# Minibinder variants against a DUF2442 domain-containing protein

The target was a DUF2442 domain-containing protein from Bacteroidota.

Target sequence: MGIVSNRRKDQELKVVFNDDSLILELDGKETAIPLLWYQSLLQASAEEKANWILSDDGNKLIWKNLNIEILI

Starting binder sequence: SIVAEVVAYVNLIKSQFYKTLEYIKRKHGIDVKEARKKVTKKIDEYALKAKEMAKKVRSAKELQALLNLIAQKLQKIMNKEIVLLLRNQ

Folding the sequences together gives this model.
């Protein structure tokens, strides 16, 4: 599994994967979310893991193809 | 047994939540005691319901469906509390 980091110019949003965790930055605070909580994301390819969008109100990460939403 | 497997799954999820809270505490110096207590209570309450549902499972397909339902329910509880914890600082 590779590590994927995405940053948007108008937001300092960190989304990084390691082998067992999703690393997020929420209001400048980093946390590690266990991928065990999101089985389809755990098993997804690096391409699918990186294939997220931010919700319109900015409070969710959305993986459309996996039907996963994570509050941020 | 099926019931024992469901209980073990809930306990595994709960253990992972405690590890996430310890990460937050160590990295950011945030008091996690109330978040731990609140979510533990909710997980334990749901675990009673999950045990009753486990008694009705009759196939491997039904077991997998129940485990998926448990994960979906518990991840929402835990995700919401982590966000509240980190944003209320």

All structures, and all gains, losses and ties in binding, were computed rather than measured.

## Contacts along binder helices 1 and 3

The T20F variant was predicted to bind far less strongly than the template, meaning the best design so far, here the starting binder. In helix 1, T20 had hydrogen-bonded to the backbone of target A32. Phenylalanine has no hydroxyl for that bond and needs much more room. Either difference may have mattered, but the variant could not be placed reliably on the target.

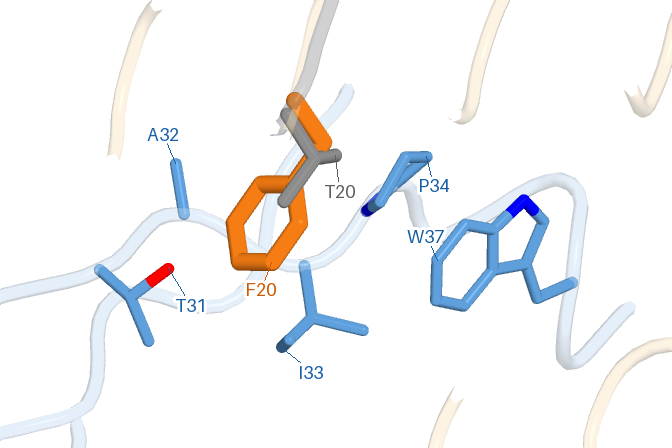
T20F overlaid on the template's pose near target T31, A32, I33, P34 and W37, with the old side chain gray, the new one orange and target residues blue. In every panel, a dashed line is a polar contact in that particular model; only those that persist from model to model count as bonds in the text.

With the template as the baseline, R87M sharply lowered predicted affinity. In helix 3, R87 had formed a salt bridge with target D27 and a hydrogen bond to the backbone of target I72. Methionine is long and flexible, but its uncharged side chain can replace neither interaction. The modelled complex was too uncertain to show what it did instead.

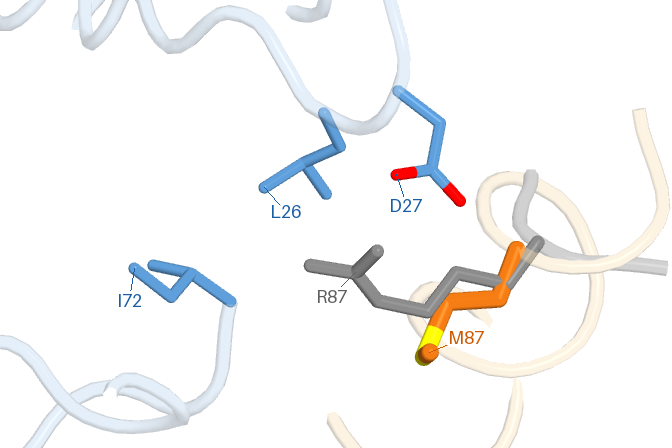
R87M overlaid on the template's pose, beside target L26, D27 and I72.

With I24T in place, the binder appeared to match the template in computed binding. I24, in helix 1, had rested against target T31, whereas threonine hydrogen-bonded to it. Binder I82 also gained contact with T31. That target side chain offers both a methyl and a hydroxyl, which may be why it accepted either kind of partner. The template kept isoleucine.

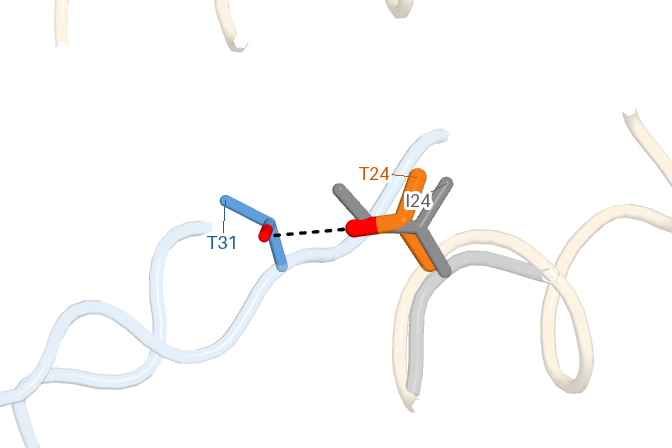
The binder's I24T substitution next to target T31.

The N79Q form performed on a par with the template in the predictions. In helix 3, N79 had touched target L71 and hydrogen-bonded to its backbone. Glutamine, the same amide on a longer stem, preserved both interactions and reached target I70, while binder R87 gained a hydrogen bond to target N59. The added contacts brought no clear benefit, and N79 stayed.

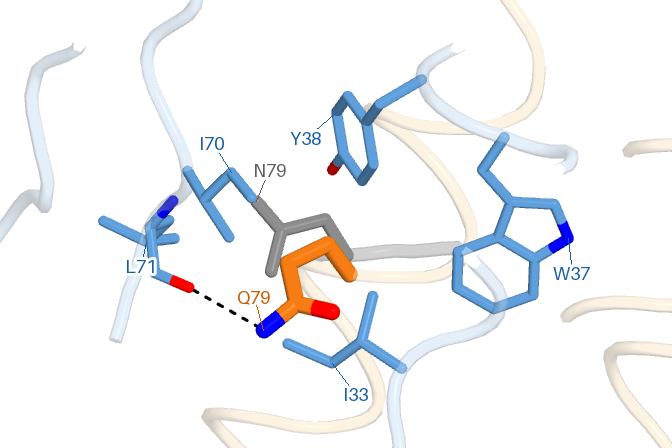
N79Q among target I33, W37, Y38, I70 and L71.

K27R was computed to be an affinity-neutral change. The helix 1 lysine had only grazed target E30, while arginine lay against it and formed a salt bridge. Binder Q75 also gained a hydrogen bond to target Y38. Pairing charges means stripping some water from them, a cost that may have cancelled the attraction. The substitution was not kept.

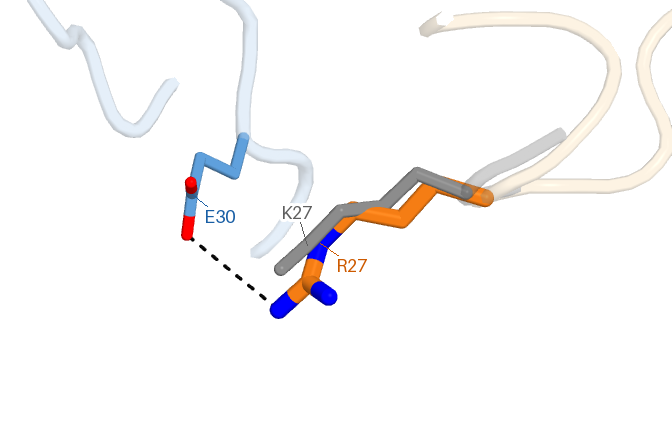
The binder's K27R substitution beside target E30.

## Around target D27 to T31

R87I was modelled next, and it appeared to impair binding severely. Isoleucine is branched and nonpolar, so it could not reproduce the arginine's links to target D27 and the I72 backbone. No dependable binding geometry emerged, leaving its own contacts unknown.

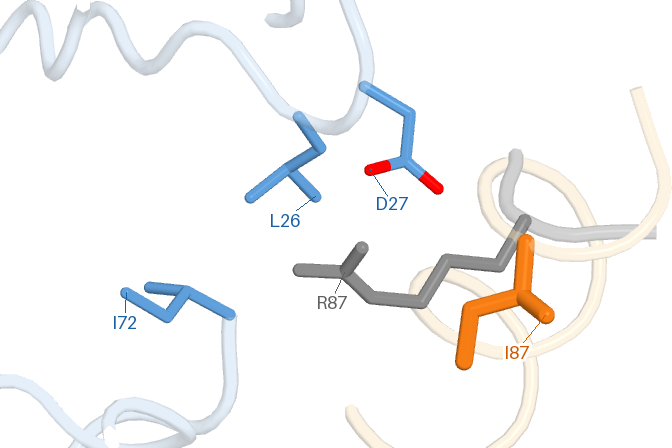
R87I superimposed on the template's pose, with target L26, D27 and I72.

The R87V variant was predicted to bind much more weakly than the template. Valine is smaller still, and again the binder's placement was unresolved. Three hydrophobic replacements of different shapes had now fared similarly, suggesting that the position depended on arginine's charge, hydrogen bonding or reach. These variants did not separate those properties.

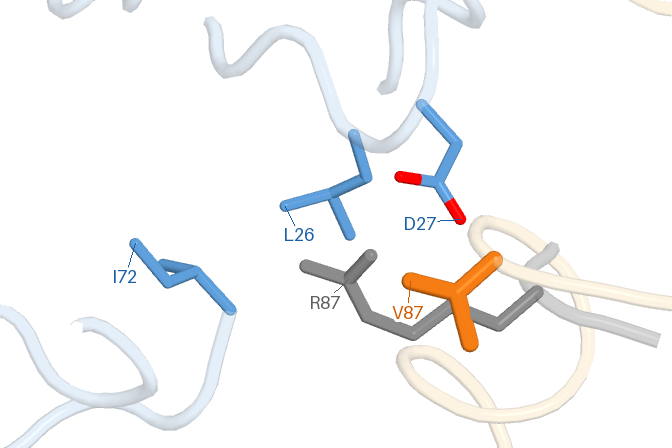
R87V superimposed on the template's pose, near target L26, D27 and I72.

Relative to the template, H28N greatly raised predicted affinity. H28, at the end of helix 1, had packed against target K29 and E30 and hydrogen-bonded to the E30 backbone. Asparagine retained the K29 contact and the backbone bond without the packing on E30. Elsewhere, binder R87 gained a hydrogen bond to target N59, while binder Q16 and N79 lost their packing against target L36 and L71, respectively. A compact amide may have met the target backbone more comfortably than a ring, though the contacts did not explain the size of the gain. This variant became the template.

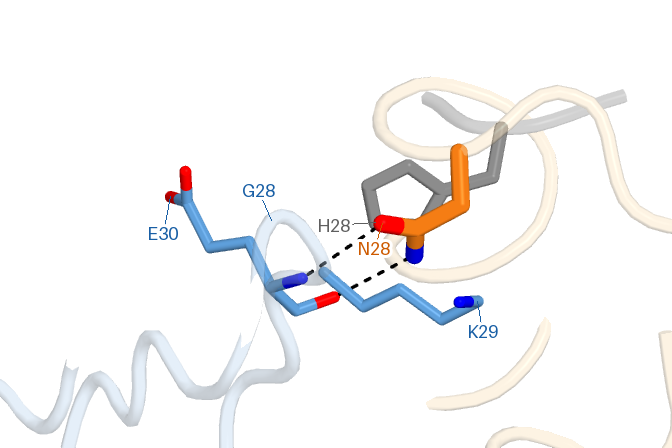
The binder's H28N substitution with target G28, K29 and E30.

With I30E in place, the binder appeared to underperform the new template in modelled binding. Binder I30, a loop residue, had made only marginal contact with target K29. Glutamate formed a salt bridge with that lysine, and binder I82 gained contact with target T31. The new ion pair may not have repaid the cost of putting a charge where a hydrophobic side chain had been. Isoleucine was retained.

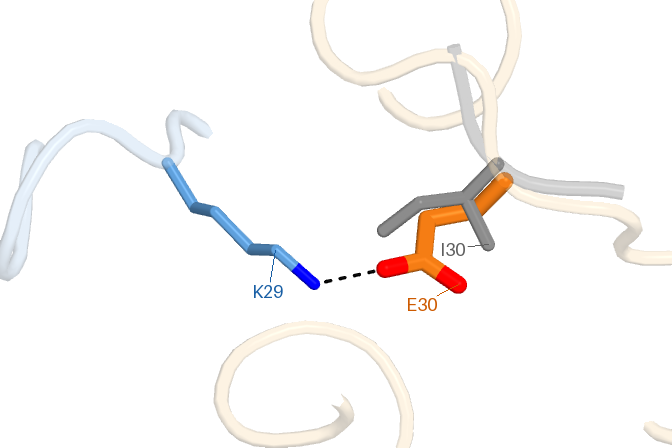
The binder's I30E substitution beside target K29.

The L86Y form performed far worse than the template in the predictions. In helix 3, L86 had lain against target K29 and T31, and tyrosine touched the same residues without adding a hydrogen bond to the target. The contacts alone did not account for the loss, although a larger ring with an unpaired hydroxyl may have fitted poorly in this arrangement.

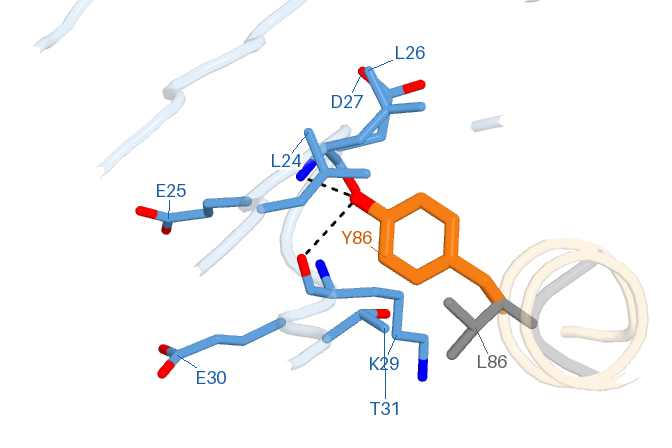
L86Y near target L24, E25, L26, D27, K29, E30 and T31.

L86I was an affinity-reducing change in the calculations. Isoleucine kept the leucine's contact with target K29 but lost the one with T31, and the hydrogen bond from binder T20 to the target A32 backbone disappeared too. The two side chains are isomers, so branching closer to the backbone probably altered the fit, perhaps shifting helix 1 against the target as well. L86 remained in the template.

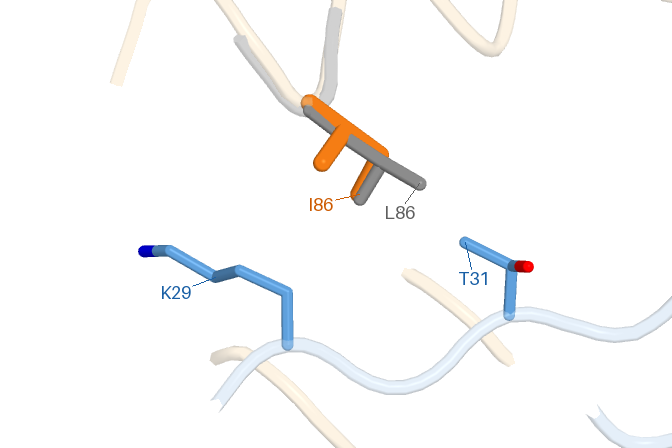
L86I alongside target K29 and T31.

## The target's W37 patch and the binder's C-terminal region

When Q75V was modelled, it appeared to enhance binding. In the template, Q75 in helix 3 had packed against target Y38, whereas valine met both W37 and Y38. A contact between binder L12 and target L36 was lost. A small hydrophobic side chain plausibly suited these aromatic rings better than a flexible, polar amide did. Q75V joined H28N in the template.

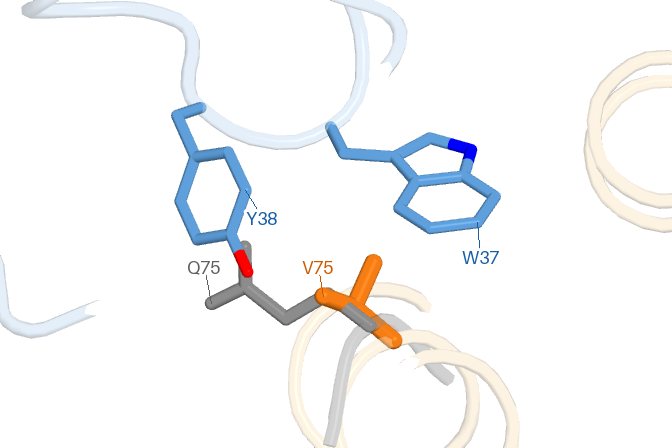
Q75V beside target W37 and Y38.

The N79Q variant of this updated template was predicted to bind about as strongly as the template itself. Asparagine had supplied a hydrogen bond to the target L71 backbone, and glutamine maintained it while adding packing against target I70 and L71. A tie in both backgrounds suggested that either amide could serve and that the extra packing was worth little. N79 was again left in place.

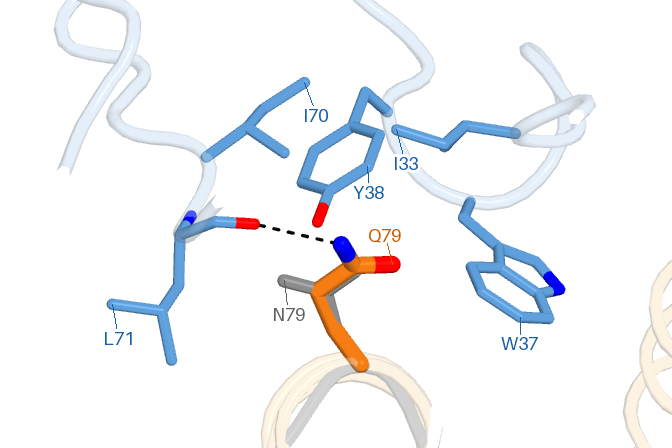
N79Q with target I33, W37, Y38, I70 and L71.

Compared with the template, Q89N kept computed affinity near baseline. Q89, the binder's last residue, had leaned on target K29, which the shorter asparagine scarcely reached. Meanwhile, a backbone hydrogen bond appeared between binder L86 and target K29. The changes may have offset each other, or the contact at the chain's end may have contributed little. The substitution was not carried forward.

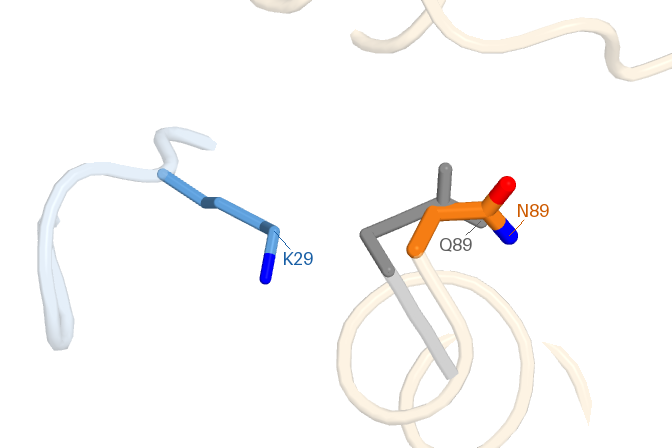
Q89N next to target K29.

With Q16S in place, the binder was predicted to outbind the template. In that template's model, Q16 in helix 1 had contacted target P34, L36 and W37. Serine stayed against P34 and L36 and exchanged the packing on W37 for a hydrogen bond. Its short side chain may have positioned a hydroxyl well for the tryptophan, with less flexibility to give up on binding. Q16S was added to the template.

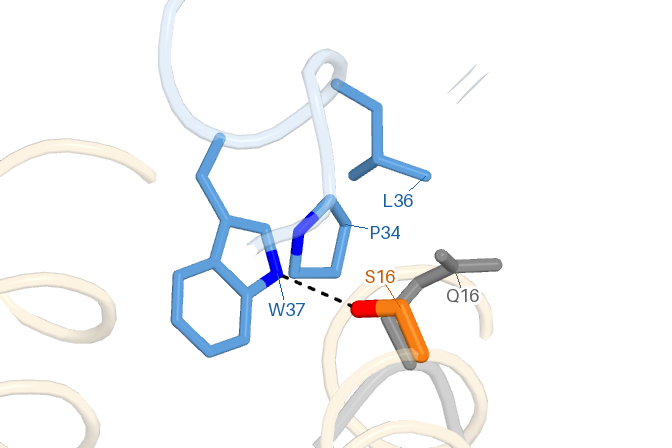
Q16S among target P34, L36 and W37.

On this template, the L86Y form performed about as well as its parent in the predictions. Leucine had contacted target T31. Tyrosine instead lay against target K29 and hydrogen-bonded to target T31 and the E30 backbone. Binder N79 regained packing on target L71, while binder Q89 lost its contact with target K29. Finding polar partners may explain why tyrosine was tolerated here after its earlier large penalty. The two backgrounds differed by both Q75V and Q16S, so neither alone could be credited. The template kept leucine.

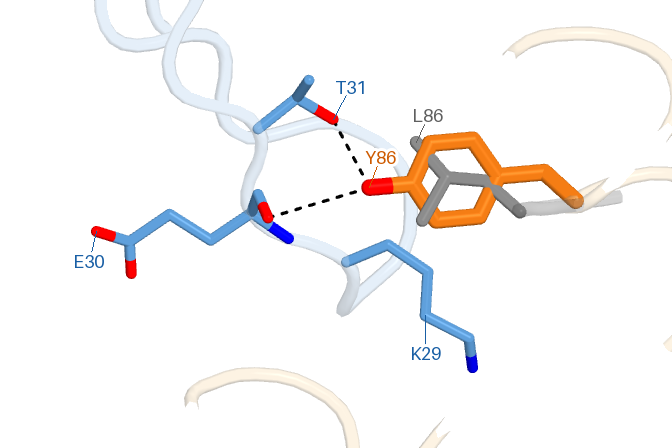
L86Y beside target K29, E30 and T31.

## The whole interface

The best design overall carried H28N, Q75V and Q16S. It was predicted to bind far better than the starting binder, and its interface was modelled with confidence.

Final binder sequence: SIVAEVVAYVNLIKSSFYKTLEYIKRKNGIDVKEARKKVTKKIDEYALKAKEMAKKVRSAKELQALLNLIAQKLVKIMNKEIVLLLRNQ

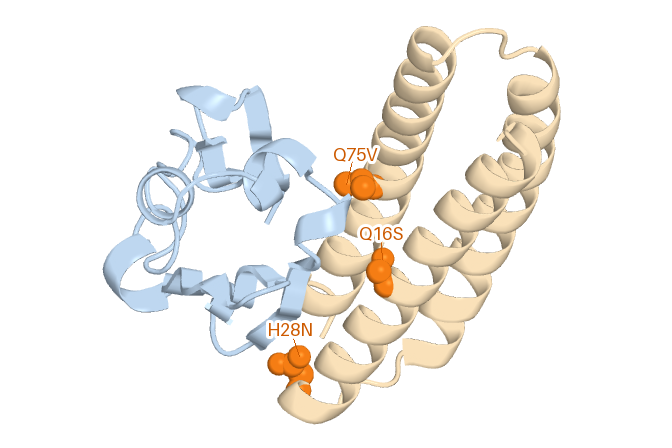
The final complex, with the target pale blue, the binder pale orange and the side chains that differ from the start as orange spheres.

The predictions favored a binder that met the target's backbone with polar side chains. In the final design, binder T20, N28, N79 and R87 hydrogen-bonded to the backbones of target A32, E30, L71 and I72, respectively. Asparagine was strongly preferred to histidine at position 28, while either amide served at 79. Arginine was far ahead of every alternative tried at 87, although its initial salt bridge to target D27 was not among the final contacts.

Around target W37 and Y38, the predictions favored hydrophobic packing with a small polar residue alongside. Binder V75 touched both aromatic residues, and binder S16 hydrogen-bonded to W37. Binder F17, M78 and I82 also packed against that tryptophan. Further along, binder Y23 contacted target I23 and the E30 to A32 stretch, and binder V83 met target L71 and I72. These last five binder positions were never varied, so their roles rested on the modelled structure alone.

Leucine was the most dependable choice at binder position 86, where isoleucine lowered predicted affinity and tyrosine was at best neutral. The calculations also argued against a bulky aromatic at binder position 20, nonpolar replacements at 87 and glutamate at 30. Binder positions 24, 27 and 89 tolerated the substitutions tried without benefiting. Neither added salt bridge improved predicted binding, and each gain came from a smaller side chain that preserved or added a hydrogen bond or a hydrophobic contact.